Editing a minibinder against a Brevundimonas BLUF domain-containing protein

The starting design is an 86-residue minibinder that lays its second and third helices against a helical patch of its target, a BLUF domain-containing protein from Brevundimonas. All structures and outcomes here come from computation, not from measurements of binding.

Target sequence: MARSLERLAYRSRATVSVDSLLLIADVLAVSQRNNRRDGVSGALTYSDGVFFQVVEGYPEDLDRLLRRLSEDPRHSAITIVHRAPVAGRLFGEWSMTAPRIAPDLAPAMKKAVEESDIAPSLAIETLRRLATASPQAD

Starting binder sequence: DEDEEEELEEFQEEIEEKIEELIEVIEEGISAETLEEIVDIVIEIYKIIKKYPFPPGTYEILGPDGKVYPSDKEGMDPIVQVIFNQ

Residues numbered above 86 belong to the target, and the rest belong to the binder unless stated otherwise. The target's Leu122 is surrounded by Val39, Val42 and Ile43 from the binder's second helix and Phe84 from its third. Nearby, Leu35 rests on Ala108, Tyr46 and Lys47 meet Ile118, and Ile30 reaches Arg129 from a loop. Asp40 forms a salt bridge with Lys111, and Asp77 hydrogen-bonds to Ser121. This design is the first reference, meaning the best so far, from which each variant is made and against which it is judged.

With Asp40→Tyr/Phe84→Ser, is the binder predicted to hold the target any differently? Yes, far more weakly. The Lys111 salt bridge goes, as does the ring lying against Leu122, Glu125, Thr126 and Arg129. The binder settles in another position, with Tyr40 against Ala98 and Arg100 and Ser84 hydrogen-bonded to the target's Arg74. Losing both anchors at once probably undermines the original fit.

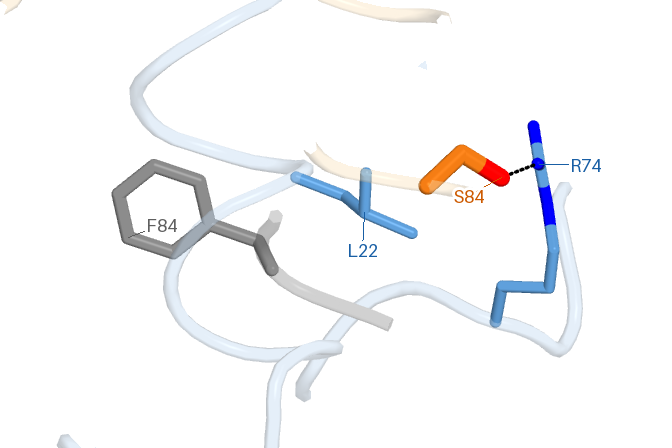
Phe84→Ser near the target's Leu22 and Arg74, with the old binder laid onto the new pose (old side chain gray, new one orange, target residues blue). These views use one predicted model apiece and draw its polar contacts as dashes; the discussion ignores those that don't recur across predictions.

Would Gln81→Ala/Phe84→Met help or hurt the modelled interaction? It helps, and this variant becomes the reference. Ala81 sits against Glu125, which glutamine only grazed. Met84 keeps contact with Glu125 and Thr126, and its backbone hydrogen-bonds to Arg129, while Val80 takes over the contact with Leu122. A small residue and a flexible one may let the third helix settle more snugly.

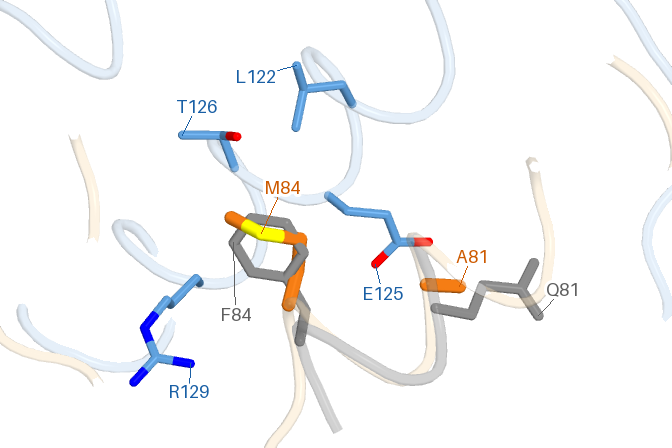
Gln81→Ala/Phe84→Met with the target's Leu122, Glu125, Thr126 and Arg129.

Does Asp40→Thr/Asp77→Asn disrupt the predicted association? Yes, it weakens, so the reference stays. Thr40 offers Lys111 a hydrogen bond in place of a salt bridge, and Asn77 still bonds to Ser121 but no longer packs against it. Glu74 gains contacts with Pro120 and Ser121, apparently too little to offset the removal of two carboxylates.

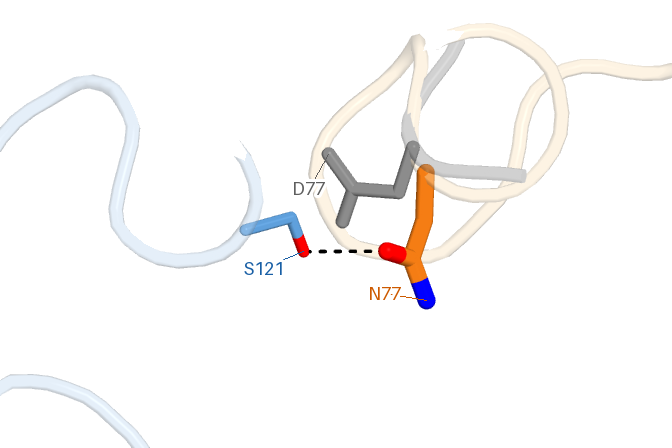
Asp77→Asn beside the target's Ser121.

Is Ile30→Asp/Val80→Asn expected to bind less well than the reference? Yes, far less well. Ile30 lay against Arg129 and Val80 against Leu122, whereas the variant cannot be placed reliably on the target. Aspartate might seem a natural partner for arginine, but these edits both remove nonpolar packing surface, a likely cause of the loss.

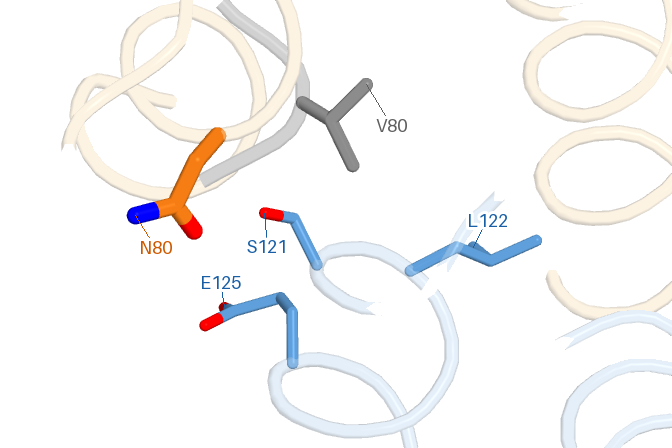
Val80→Asn with the target's Ser121, Leu122 and Glu125.

If we swap in Leu35→Asp/Lys47→Arg, does the computed hold change? Yes, it drops sharply. The original second-helix residues touched Ala108 and Ile118 respectively, and no dependable arrangement emerges with their replacements. Arginine resembles lysine, so the likelier culprit is the charge placed where leucine covered a nonpolar spot.

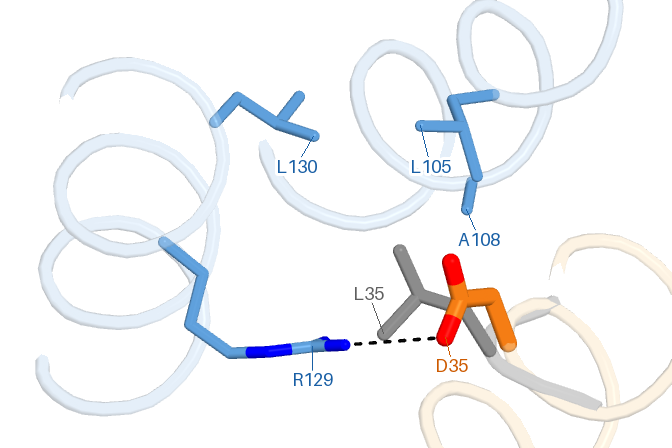
Leu35→Asp with the target's Leu105, Ala108, Arg129 and Leu130.

Would Ile23→Phe/Ile30→Val/Lys50→His help or hurt? It is predicted to help, and all three edits carry forward. Val30 keeps the packing on Arg129 and adds a hydrogen bond from its backbone. His50 rests on Ile118, which lysine hardly reached, while Phe23 makes no lasting target contact. Elsewhere, Glu36 gains packing on Lys111 as Val39 loses it. A closer fit at both ends of the patch may explain the gain, though no edit is isolated.

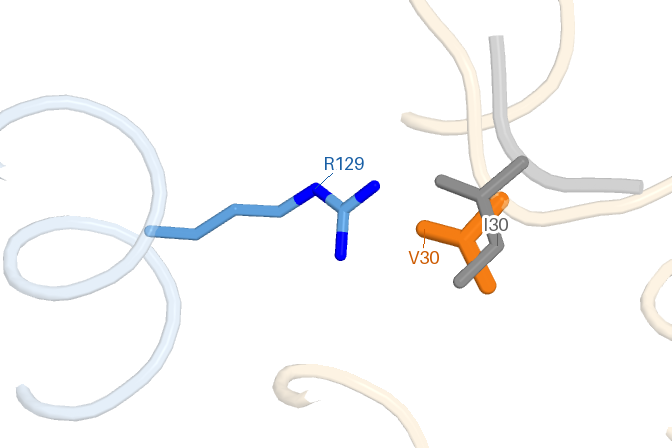
Ile30→Val beside the target's Arg129.

Does Asp40→Ser/Tyr46→Trp disrupt the modelled association? Yes, severely, leaving no trustworthy placement on the target. Serine cannot replace the salt bridge to Lys111, and tryptophan may be too bulky where Tyr46 met Ala119. Either edit or both could be responsible.

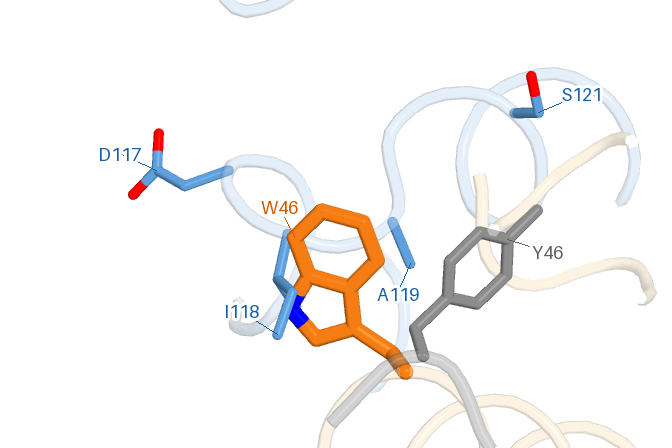
Tyr46→Trp, laid onto the earlier design's pose, near the target's Asp117, Ile118, Ala119 and Ser121.

Is Glu36→Asp/Ile83→Val predicted to bind less well than the reference? Yes, less well. Glu36 both paired with the charge of Lys111 and lay along Pro107, Ala108 and Lys111. Aspartate, one carbon shorter, keeps only the salt bridge. Position 83 just grazes Arg129 before and after, which suggests that the lost reach at 36 matters.

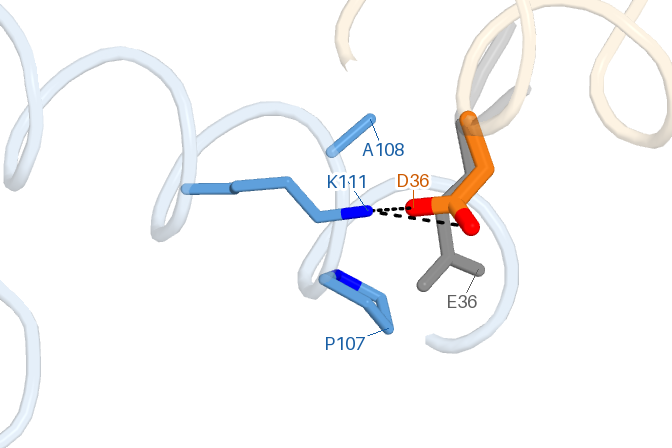
Glu36→Asp with the target's Pro107, Ala108 and Lys111.

With Ala32→Asp/Glu36→Ile/Met84→Thr, does the binder hold on any differently? Yes, its predicted hold is far weaker. Asp32 still touches Leu105, but Ile36 also turns to Leu105, giving up the salt bridge and earlier packing. Thr84 scarcely reaches Glu125 and loses the backbone bond to Arg129. Leu35 and Val39 also part from Ala108 and Ala112, so both helices seem to fit less well.

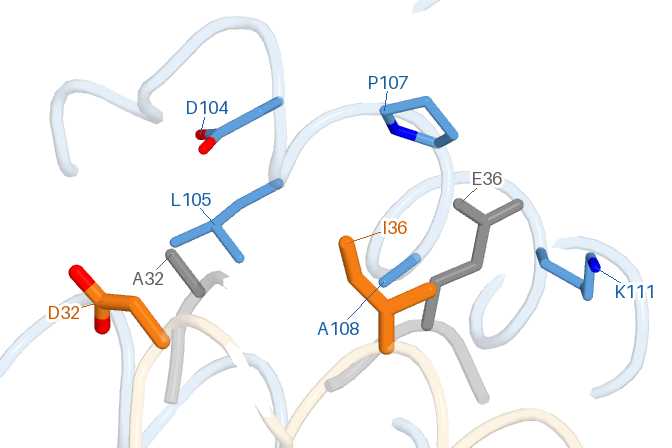
Ala32→Asp/Glu36→Ile with the target's Asp104, Leu105, Pro107, Ala108 and Lys111.

Would Leu35→Glu/Met84→Phe help or hurt the computed interaction? It hurts greatly, and the binder has no reliable bound position. Leu35 had covered Leu105 and Ala108, and Met84 had met Glu125 and Arg129. Because the starting design accommodates Phe84, suspicion again falls mainly on an acid at position 35.

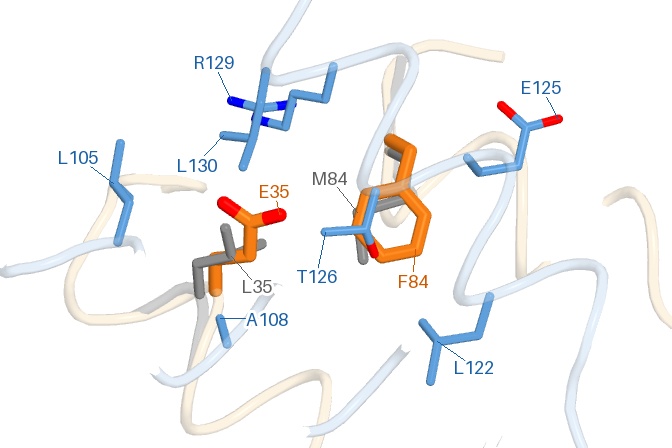
Leu35→Glu/Met84→Phe, laid onto the earlier design's pose, with target residues including Leu105, Ala108, Glu125 and Arg129.

Does Ser71→Ala/Met76→Ile disrupt the predicted association? No, it promotes it, and this variant becomes the reference. Neither position 71, in a loop, nor 76, in the third helix, touches the target consistently before or after, and Lys73 loses its packing on Pro120. The contacts do not explain this gain.

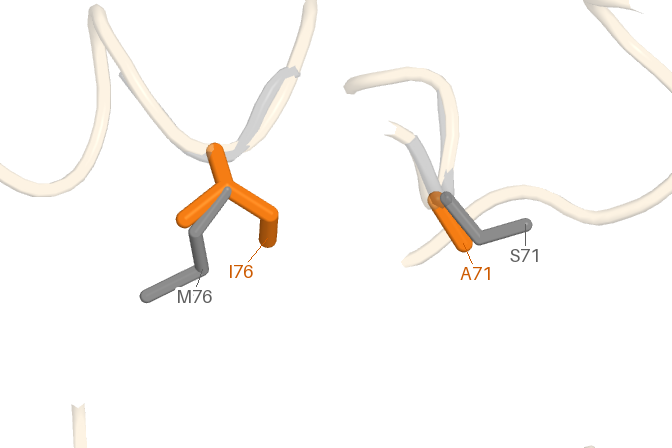
Ser71→Ala/Met76→Ile, with no target residue close enough to be drawn.

Is Glu24→Lys/Ala32→Ser/Leu62→Ile expected to bind less well than the reference? No, about as well, and the reference is kept. Ser32 touches Leu105 from its loop just as alanine did, presumably because it is nearly as small. Positions 24 and 62 have no persistent target contact in either form.

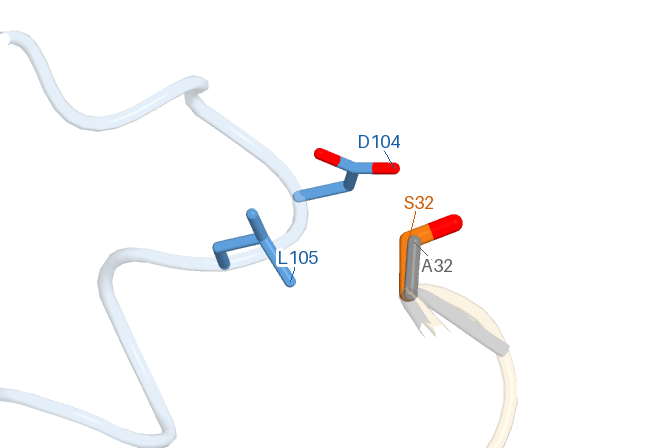
Ala32→Ser beside the target's Asp104 and Leu105.

If we swap in Ala32→Ser/Val42→Ile, does the modelled hold change? Not really, so neither edit is retained. Ser32 again meets Leu105, and Ile42 lies on Leu122 as valine did. Lys73 regains Pro120, while Met84 loses a backbone bond that it makes to Arg128 in the reference. The extra carbon at 42 seems tolerated without adding much.

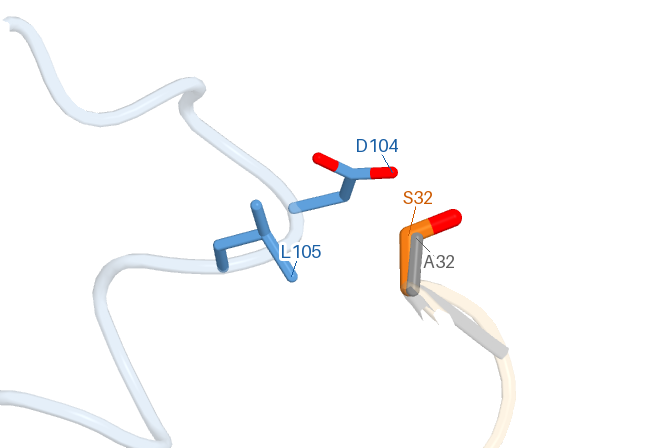
Ala32→Ser with the target's Asp104 and Leu105.

Would Ala32→Ser/Lys73→Phe help or hurt? It is predicted to hurt. Ser32 keeps its Leu105 contact and appeared in two neutral variants, which points to position 73. There, a lysine skimming Pro120 and Ser121 becomes a ring that only brushes Ile118, probably leaving nonpolar surface exposed.

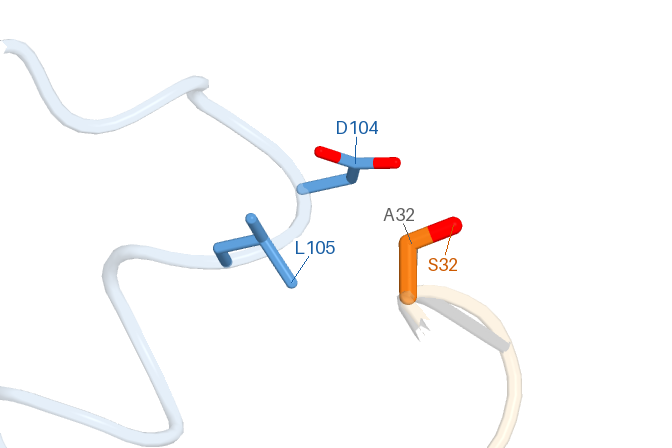
Ala32→Ser near the target's Asp104 and Leu105.

Does Tyr46→Ser/Met84→Phe disrupt the computed association? Yes, it is weaker. Ser46 touches Ile118 instead of Ala119. Phe84 recovers its broad packing on Leu122, Glu125, Thr126 and Arg129 but lacks the backbone bonds to Arg128 and Arg129. Ala32 and Leu35 also leave Leu105, and Ala81 leaves Glu125, so wider contact at one residue may come with a poorer fit overall.

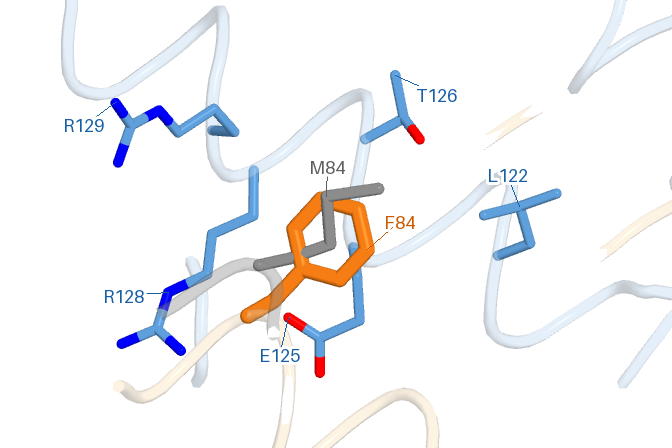
Met84→Phe with the target's Leu122, Glu125, Thr126, Arg128 and Arg129.

Is Met84→Gln/Gln86→Val predicted to bind less well than the reference? Yes, by a wide margin. Gln84 still lies on Glu125, but the backbone bonds from positions 84 and 86 to the target's arginines vanish, as does the one from Val30. Leu35 loses Leu105, and Ala81 loses Glu125. Glutamine is close to methionine in size but polar, and may seat the helix end poorly.

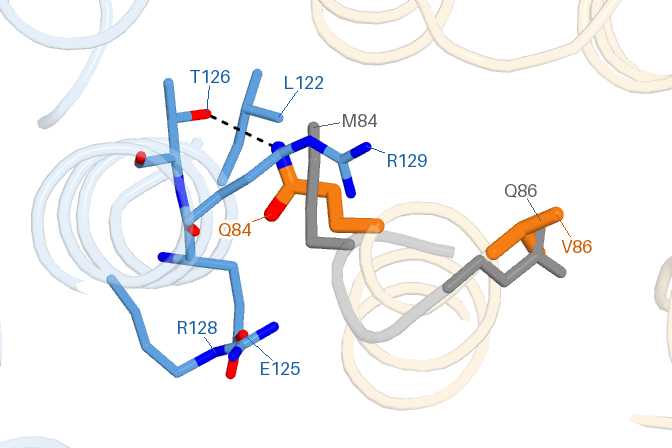
Met84→Gln/Gln86→Val with the target's Leu122, Glu125, Thr126, Arg128 and Arg129.

With Lys47→Arg/Gln86→Asn, is the expected hold any different? Not really, and the reference stands. Arg47 stays on Ile118 and adds a salt bridge to Glu115, while Asn86 loses the backbone bond to Arg129. The effects may cancel, or both may be small. This supports the inference that Leu35→Asp did the damage when paired with Lys47→Arg.

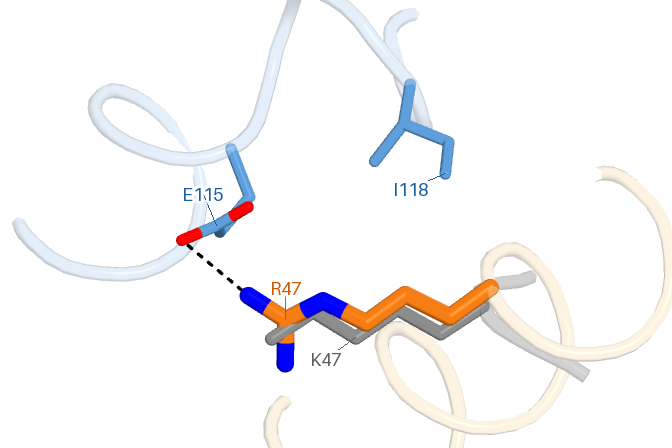
Lys47→Arg with the target's Glu115 and Ile118.

The best design overall combines Gln81→Ala/Phe84→Met, Ile23→Phe/Ile30→Val/Lys50→His and Ser71→Ala/Met76→Ile. It is predicted to bind far better than the starting design, and its interface is modelled with confidence.

Final binder sequence: DEDEEEELEEFQEEIEEKIEELFEVIEEGVSAETLEEIVDIVIEIYKIIHKYPFPPGTYEILGPDGKVYPADKEGIDPIVAVIMNQ

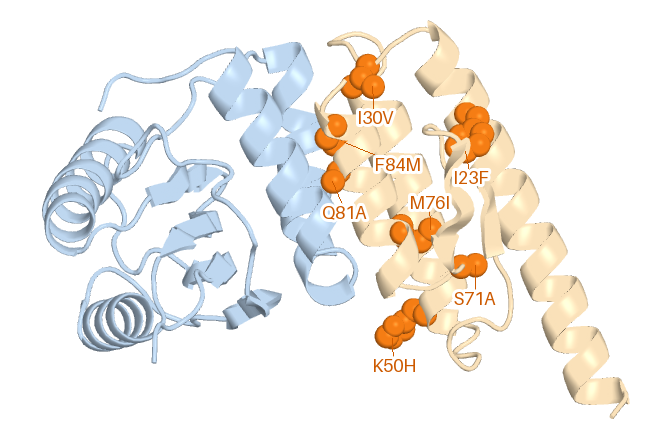
The whole final complex, with the target pale blue, the binder pale orange and the side chains that differ from the start as orange spheres.

For this target, the predictions favor a nonpolar center: Val39, Val42, Ile43 and Val80 around the target's Leu122, and Leu35 over Leu105 and Ala108. Around it they favor acidic side chains, with Asp40 paired to Lys111, Asp77 bonded to Ser121, and Glu36 long enough to lie along Pro107 and Ala108. Tyr46, Lys47 and His50 cover the end formed by Ile118 and Ala119. At the other end, small Ala81 and flexible Met84 rest on Glu125, while the backbones of Val30, Met84 and Gln86 engage Arg129. Ala71 with Ile76 is also favored, for reasons the contacts do not reveal.

Serine at 32, isoleucine at 42 and arginine at 47 appear tolerated. The predictions go against variants that put an acid at 30 or 35, make 80 or 84 polar, remove the charge at 40, shorten Glu36 or make it nonpolar, replace Tyr46 with serine or tryptophan, or put phenylalanine at 73. Since every variant carries several edits, these preferences for single positions remain inferences.